How can a binder grip a helical surface where greasy and charged side chains sit next to each other? This site on an OsmC family protein from Pseudomonadota mixes alanine, leucine and isoleucine with aspartate and arginine, so a binder must cover nonpolar patches without leaving nearby charges stranded away from water. The binder here is a nanobody. All structures and outcomes are computed, so the verdicts reflect predictions and not measured affinities.

The target sequence is: MQYRTGLSPYELVSAGLAACTVMTMRLYANRKGFPLERASTTVQHEKVPDMMPPDRFTRTIVLDGPLSDDQRARILAIADRCPVDLSLIRGSDVQTELLSASQAADPARLA

The starting nanobody sequence is: QVQLVESGGGLVQPGRSLRLSCAASGYLGSYNYVAWYRQAPGKQRELVASIVTGVGTNYADSVKGRFTISRDNGKNTVYLQMNSLKPEDTAVYYCNVGADLYWGQGTQVTVSS

In silico complex, binder last:
């Protein structure tokens, strides 16, 4: 651990999923008037041999507040509506463009 | 996207049992929420039973002790075991995955003598 100053690529994807999950739950709880005081999400990634898809992302969620069991269940259910979660489940259209050095130096060219 | 197809509905006498199945075209294990809803003529759709991963199952008071929801992620299927059926259970039953994200077309259950 002493040698790293940044996150691995899968740690960055996991952080994105965690952030999206918390935002989705917070927006829902606010809209419903549920007394959600704090929400946190931790996401871990592993490669699972002999599985397709081989990547497993595991979300661990903590909800703080005077929530009923029904309110907790509803908030947890809405995590399925997180757009980043859906993108990971469905896959995405990833397009790649290679630019030459002269094309990369043209400020009007960069997207 | 996930397509859901319910089956197992029909006409039955009071006191009998039915088992509904909801077959999904995609991997169900990616979704925390699966549920069965029902809608009787002239009434609003109501939750019958749900599973939320990490929390457990929930049932409408009117079906507690008679109905059992289960899921089999290996078969991509959600089930509703309905025992001791009553005329009040007559409705179209719908499968829901992902908290209103995906819905099936519904299967009719009619309980009459």
């Amino acid at each position: 651990m002493q040698y790293r100053t940044g996150l691995s690529p899968y740690e960055l994807v996991s952080a994105g999923l965690a952030a999206c999950t918390v935002m989705t739950m917070r927006l829902y709880a606010n809209r419903k008037g549920f007394p959600l005081e704090r929400a946190s999400t931790t996401v871990q990634h592993e490669k699972v041999p002999d599985m397709m898809p081989p990547d497993r992302f595991t979300r661990t969620i903590v909800l703080d507040g005077p929530l009923s069991d029904d309110q907790r269940a509803r908030i947890l259910a809405i995590a399925d509506r997180c757009p980043v979660d859906l993108s990971l489940i469905r896959g995405s259209d990833v397009q790649t463009e290679l630019l030459s050095a002269s094309q990369a130096a043209d400020p009007a060219r960069l997207a | 996207q996930v397509q859901l197809v319910e089956s197992g509905g029909g006409l039955v006498q009071p006191g009998r049992s039915l088992r509904l199945s909801c077959a999904a075209s995609g991997y169900l294990g990616s979704y925390n929420y699966v549920a069965w809803y029902r809608q009787a003529p002239g009434k609003q759709r109501e939750l019958v039973a749900s599973i939320v991963t990490g929390v457990g199952t929930n049932y409408a008071d009117s079906v507690k002790g008679r109905f059992t929801i289960s899921r089999d992620n290996g078969k991509n299927t959600v089930y509703l075991q309905m025992n001791s059926l009553k005329p009040e259970d007559t409705a179209v039953y719908y499968c829901n995955v992902g908290a209103d994200l995906y819905w099936g077309q519904g299967t009719q259950v009619t309980v009459s003598s």

Numbering runs sequentially along each chain and follows no antibody scheme. At the start, the binder's CDR1 loop meets target Ala77, Asp80 and Ile89, CDR2 touches Leu76, and CDR3 lies against Ala77, Ile78, Arg81 and Leu86. Each step is made on the running best and compared with it.

What happens on changing the binder's tyrosine 33 to phenylalanine, in CDR1? Predicted binding is unchanged. Either residue rests against target Ala77 and hydrogen bonds to Asp80 through its backbone, so the hydroxyl appears dispensable. The starting design remains the running best.

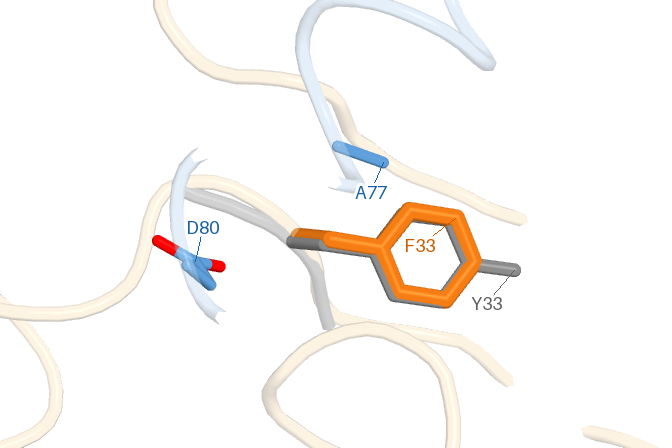
Tyrosine 33 to phenylalanine near target Ala77 and Asp80, with the old side chain gray, the new one orange and the target's residues blue. The close-ups each come from a single predicted structure, whose polar contacts are dashed; a bond that most other predictions lack is treated as absent in the text.

How does alanine 99 to aspartate, in CDR3, fare? It ranks worse and is dropped. The alanine sits against target Ala77 and Ile78, with its backbone hydrogen bonded to Arg81, whereas the variant cannot be placed reliably. A carboxylate probably pays too much to shed its water on this nonpolar patch.

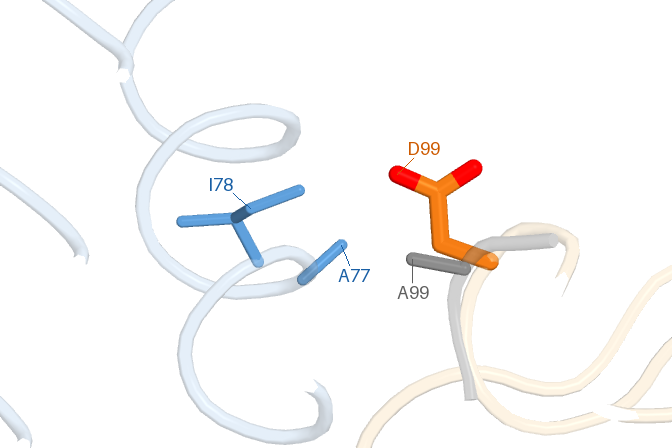
Alanine 99 to aspartate, beside target Ala77 and Ile78.

What about leucine 101 to glutamine, further along CDR3? The substitution is predicted to be harmful, so leucine stays. Leucine lies against target Arg81 and Leu86, and with glutamine the binding geometry becomes uncertain. A polar amide is likely a poor partner for Leu86 and the hydrocarbon stem of the arginine.

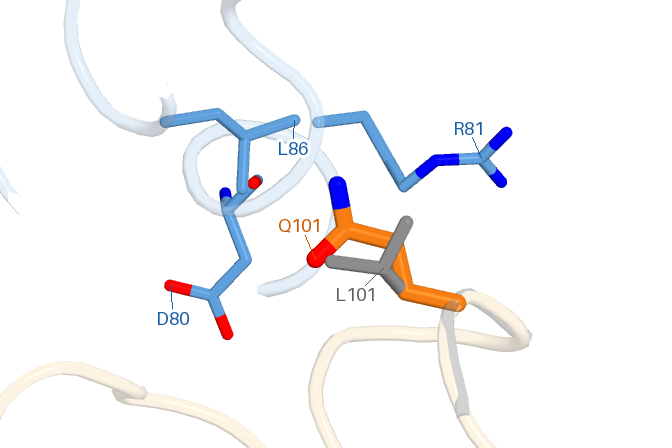
Leucine 101 to glutamine, laid onto the earlier design's pose, with target Asp80, Arg81 and Leu86.

And leucine 101 to aspartate? This variant is expected to be a weaker binder and is set aside. Aspartate could in principle pair with target Arg81, but no dependable model of the complex emerges. Losing leucine's nonpolar contact plausibly outweighs any such attraction.

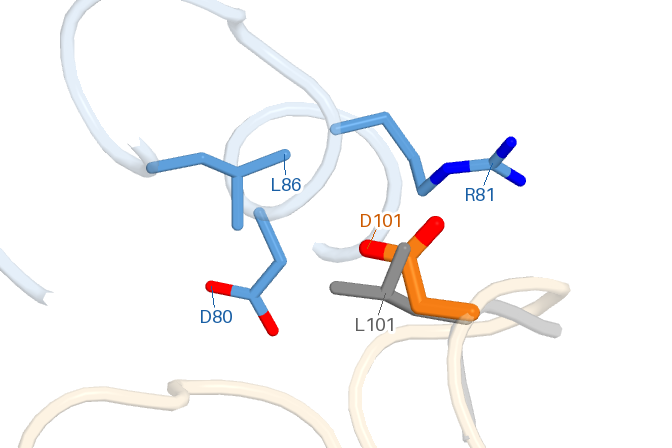
Leucine 101 to aspartate, overlaid on the earlier design's pose, with target Asp80, Arg81 and Leu86.

What comes of pairing valine 52 to leucine, in CDR2, with leucine 101 to asparagine? Predicted binding is reduced, and neither is kept. The binder's Val52 only grazes target Ala73, Leu76 and Ala77, and the variant's own contacts are uncertain. Another polar residue at 101 could account for the loss, but the two effects cannot be separated.

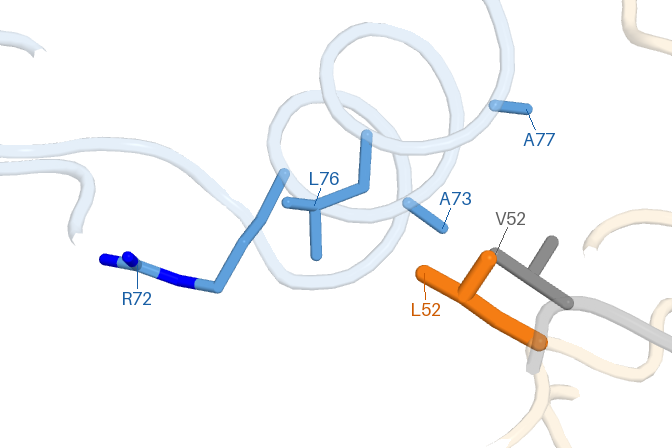
Valine 52 to leucine, with target Arg72, Ala73, Leu76 and Ala77.

How do valine 55 to alanine, in CDR2, and alanine 99 to valine fare together? The pair ranks better and becomes the running best. Binder residue 55 trades contact with target Leu76 for Ala73, while the binder's Val52 settles against Ala77. Val99 keeps the contacts with Ala77 and Ile78 and the backbone hydrogen bond to Arg81. Its extra methyl groups may fill that patch more snugly, though this step alone cannot divide the credit.

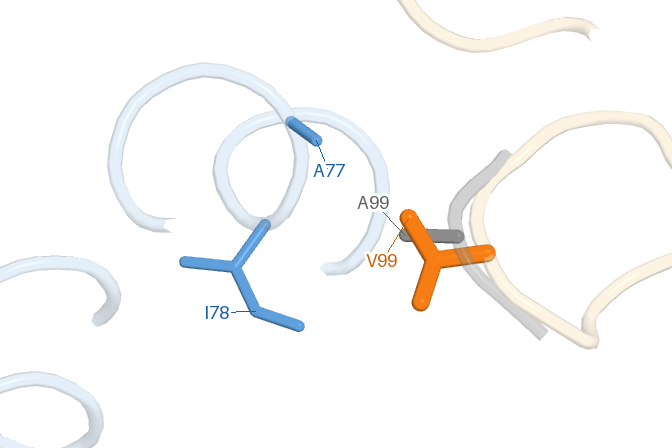
Alanine 99 to valine, next to target Ala77 and Ile78.

What does valine 99 to tryptophan do? It is predicted to be strongly deleterious, and valine stays. Where valine fits against target Ala77 and Ile78, tryptophan leaves the complex without a trustworthy arrangement. The indole is probably too large for a position so close to the helix.

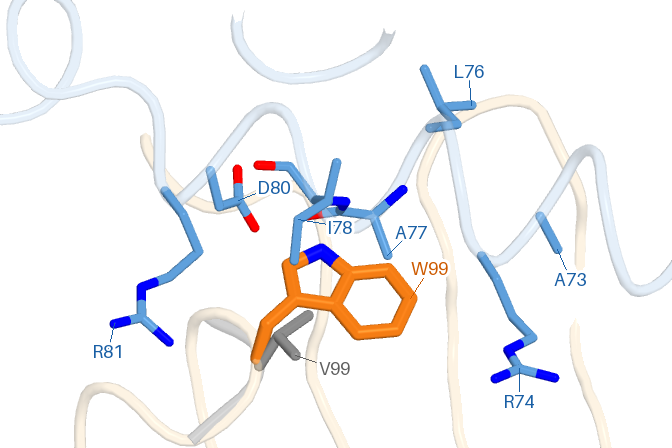
Valine 99 to tryptophan, laid onto the earlier design's pose, with target residues including Ala77, Ile78 and Arg81.

How does leucine 101 to arginine turn out? It ranks far worse and is discarded. Leucine's contacts with target Arg81 and Leu86 give way to an uncertain placement. Like the other polar replacements, arginine presumably covers this spot poorly, and it also brings a positive charge toward Arg81.

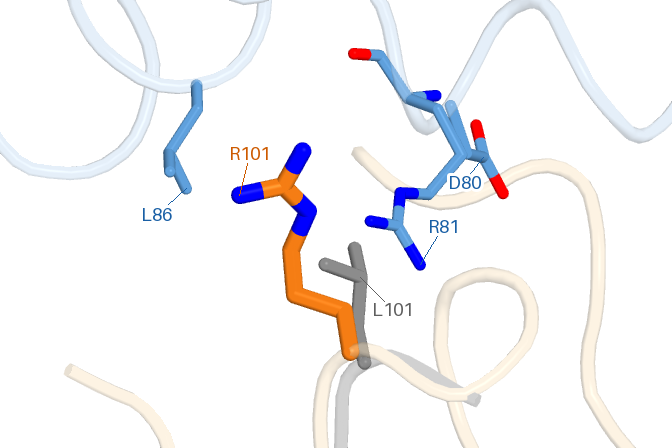
Leucine 101 to arginine, near target Asp80, Arg81 and Leu86.

What if the substitution is valine 99 to alanine, with the binder's Ala55 left in place? Predicted binding is reduced, so Val99 is retained. The backbone hydrogen bond to target Arg81 survives, but the side chain no longer lies snugly against Ala77 and Ile78. This isolates a contribution from valine, while the separate worth of Ala55 remains unsettled.

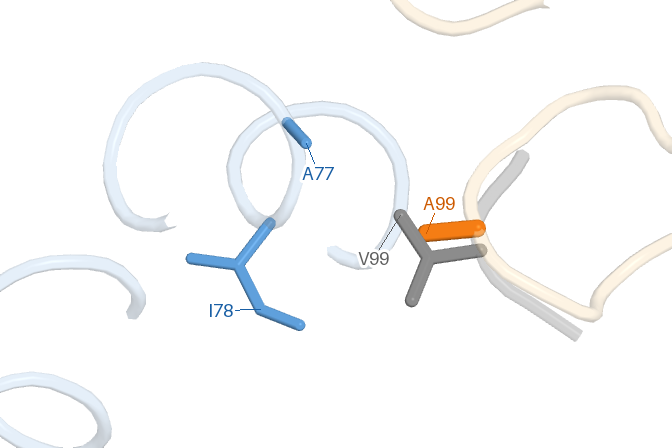
Valine 99 to alanine, with target Ala77 and Ile78.

What is the effect of glycine 98 to phenylalanine, in CDR3? The variant is expected to be a much weaker binder and is dropped. Glycine makes only glancing contact with target Asp80 and Arg81, and the variant has no convincing docked position. There may be no room for a ring, or the loop may need a backbone shape that glycine permits.

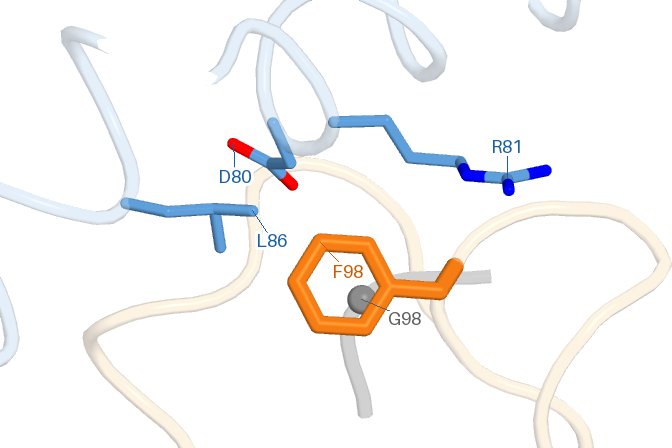
Glycine 98 to phenylalanine, near target Asp80, Arg81 and Leu86.

How about tyrosine 31 to tryptophan, in CDR1? It ranks far worse, and tyrosine stays. Tryptophan keeps the contacts with target Asp80 and Ile89 and also reaches Leu86. The loop's other contacts shift: binder Ser30 leaves Ile89, binder Tyr27 meets it, and binder Leu28 touches target Pro53 and forms a backbone hydrogen bond with Ile89. These gains do not explain the result, though the rearrangement hints that the larger ring disturbs CDR1.

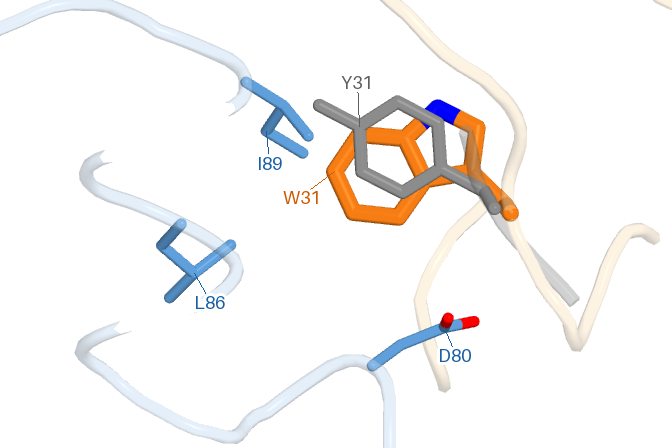
Tyrosine 31 to tryptophan, with target Asp80, Leu86 and Ile89.

And tyrosine 31 to leucine? Predicted binding is sharply reduced, and the substitution is not kept. Tyrosine spans target Asp80 and Ile89, but the leucine variant cannot be positioned with confidence. Since both a larger ring and a smaller aliphatic group fare badly, tyrosine's particular shape, perhaps with its hydroxyl, seems to matter.

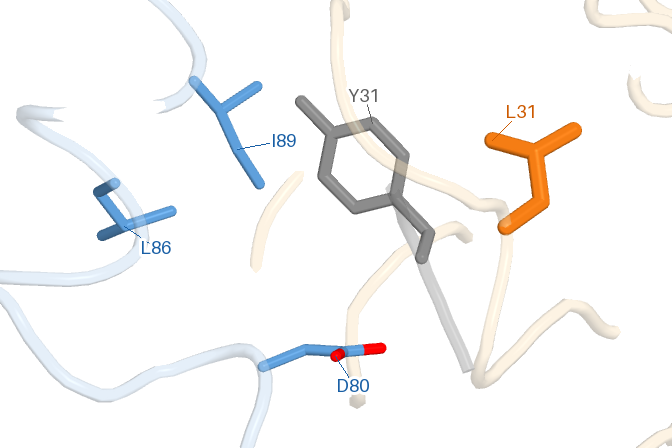
Tyrosine 31 to leucine, with target Asp80, Leu86 and Ile89.

What follows from serine 30 to asparagine, in CDR1, together with leucine 101 to methionine? The combination is predicted to be neutral, so the running best stands. Asparagine touches target Ile89 as serine does, and methionine keeps Arg81 and Leu86 while extending to Asp80. This fits a preference for nonpolar side chains at 101, although opposing effects of the two substitutions could be cancelling.

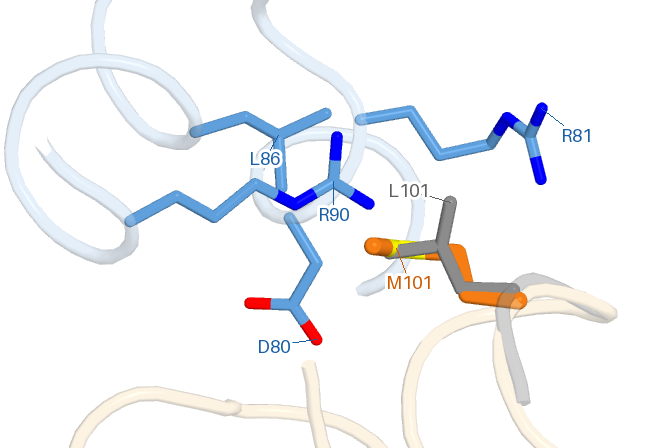
Leucine 101 to methionine, among target Asp80, Arg81, Leu86 and Arg90.

Where does leucine 101 to glutamate land? It ranks far worse and is set aside. Glutamate has more reach than aspartate, yet no reliable pairing with target Arg81 appears in place of leucine's contacts. With both charges faring badly here, the likeliest need is nonpolar cover for Arg81 and Leu86.

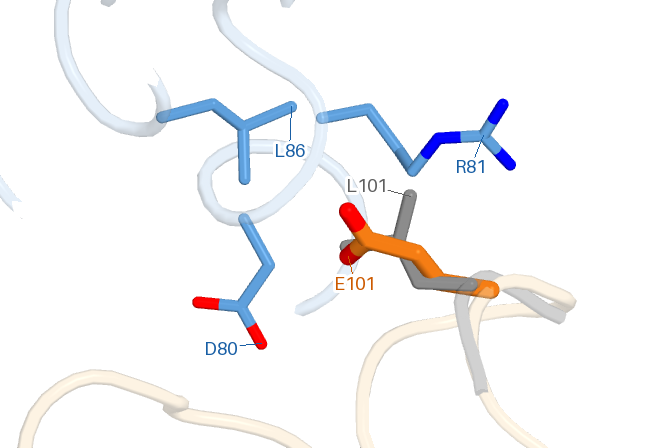
Leucine 101 to glutamate, superposed on the earlier design's pose, with target Asp80, Arg81 and Leu86.

What about aspartate 100 to glycine along with tyrosine 102 to glutamine, both in CDR3? Together they are predicted to be very harmful, and both original residues stay. Binder Asp100 only brushes target Arg81, and Tyr102 only brushes Arg90, yet the variant's placement is unreliable. They may support the loop's shape or complement the arginines, but neither substitution can be blamed individually.

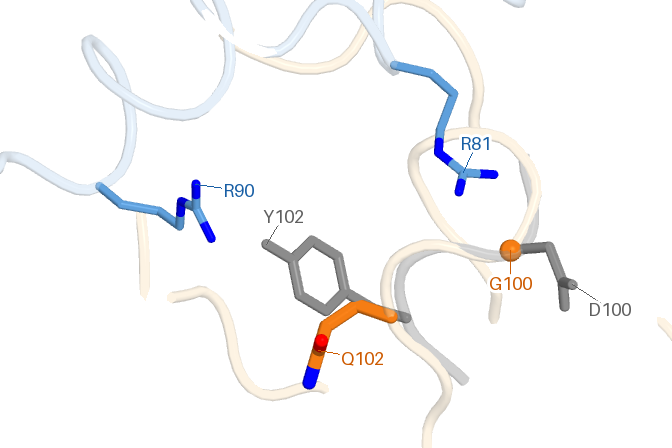
Tyrosine 102 to glutamine and aspartate 100 to glycine, with target Arg81 and Arg90.

How does asparagine 32 to glycine, in CDR1, compare? It is predicted to be harmless but no gain, leaving the running best as it is. The side chain's contact and hydrogen bond with target Asp80 disappear, as does a contact between binder Val52 and target Ala73, while the backbone hydrogen bond to Asp80 persists. The amide seems to add little, perhaps because its bond merely replaces bonds to water.

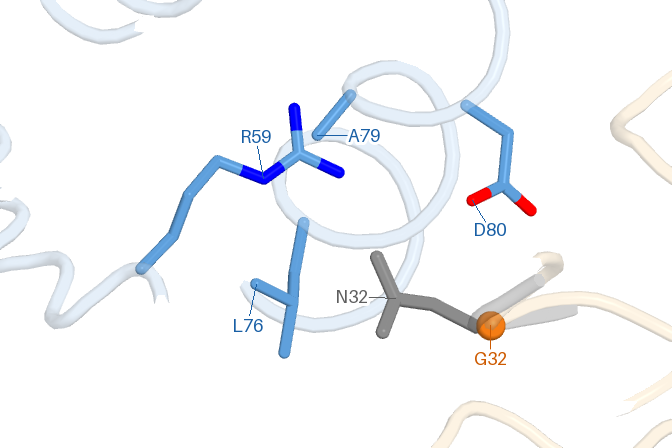
Asparagine 32 to glycine, near target Arg59, Leu76, Ala79 and Asp80.

What does glycine 98 to tyrosine bring? Predicted binding is greatly reduced, so glycine stays. Its light touch on target Asp80 and Arg81 again gives way to an uncertain complex. Adding a hydroxyl does not rescue the ring, consistent with a problem of space or loop shape.

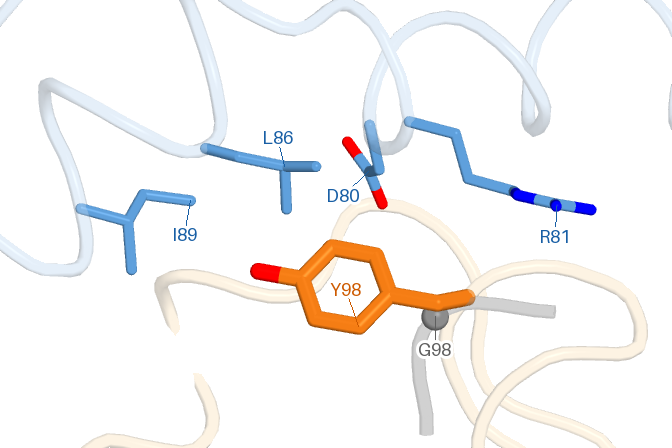
Glycine 98 to tyrosine, near target Asp80, Arg81, Leu86 and Ile89.

What results from asparagine 32 to leucine? This variant is expected to be a stronger binder and becomes the running best. Leucine gives up the side-chain hydrogen bond to target Asp80, but still rests against that residue, keeps the backbone bond and gains contact with Leu76. Since glycine is neutral here, the benefit probably comes from the added nonpolar contact.

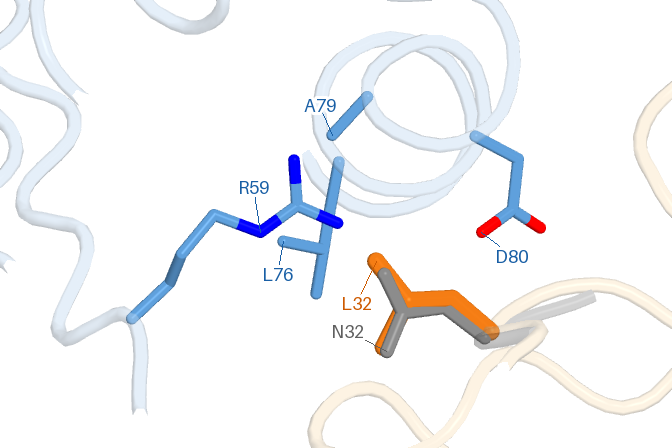
Asparagine 32 to leucine, near target Arg59, Leu76, Ala79 and Asp80.

And serine 30 to asparagine on its own? It is predicted to be beneficial and is carried into the running best. Both residues touch target Ile89, so the contacts offer no clear explanation. Its earlier neutral showing involves Met101 and Asn32 in the binder, and either difference could mask the gain.

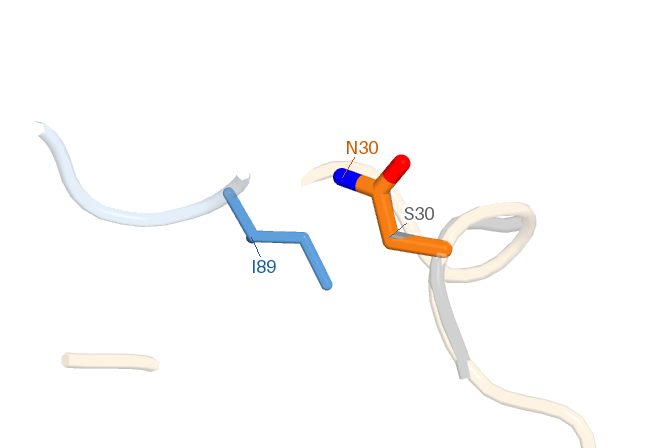
Serine 30 to asparagine, beside target Ile89.

The best design overall combines serine 30 to asparagine, asparagine 32 to leucine, valine 55 to alanine and alanine 99 to valine. It ranks far better than the start, and its interface is modelled with confidence.

Its sequence is: QVQLVESGGGLVQPGRSLRLSCAASGYLGNYLYVAWYRQAPGKQRELVASIVTGAGTNYADSVKGRFTISRDNGKNTVYLQMNSLKPEDTAVYYCNVGVDLYWGQGTQVTVSS

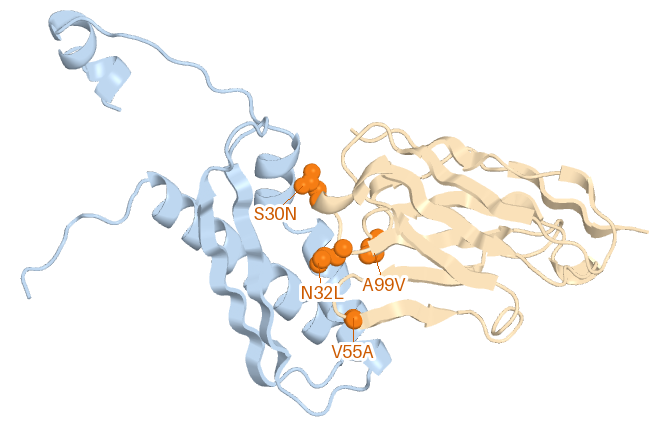
The whole final complex, with the target pale blue, the binder pale orange and the side chains that differ from the start as orange spheres.

So what does this target want from a binder? The predictions favor well-fitted nonpolar side chains around backbone hydrogen bonds, which run from binder residues 32 and 33 to target Asp80 and from binder residue 99 to target Arg81. In CDR1, they favor asparagine at 30 and tyrosine at 31 against target Ile89, leucine at 32 reaching Leu76, and either tested aromatic ring at 33 over Ala77. In CDR2 of the best design, Val52 lies against target Leu76 and Ala77, and Ala55 against Ala73, though neither is tested alone.

In CDR3, the predictions favor glycine at 98, valine at 99 against target Ala77 and Ile78, and leucine, or possibly methionine, at 101 against Arg81 and Leu86. The binder's Asp100 and Tyr102 are best kept, with Tyr102 hydrogen bonding to target Arg90 in the final model. The predictions disfavor rings at 98, aspartate or tryptophan at 99, tryptophan or leucine at 31, and polar or charged side chains at 101, even where a salt bridge looks within reach.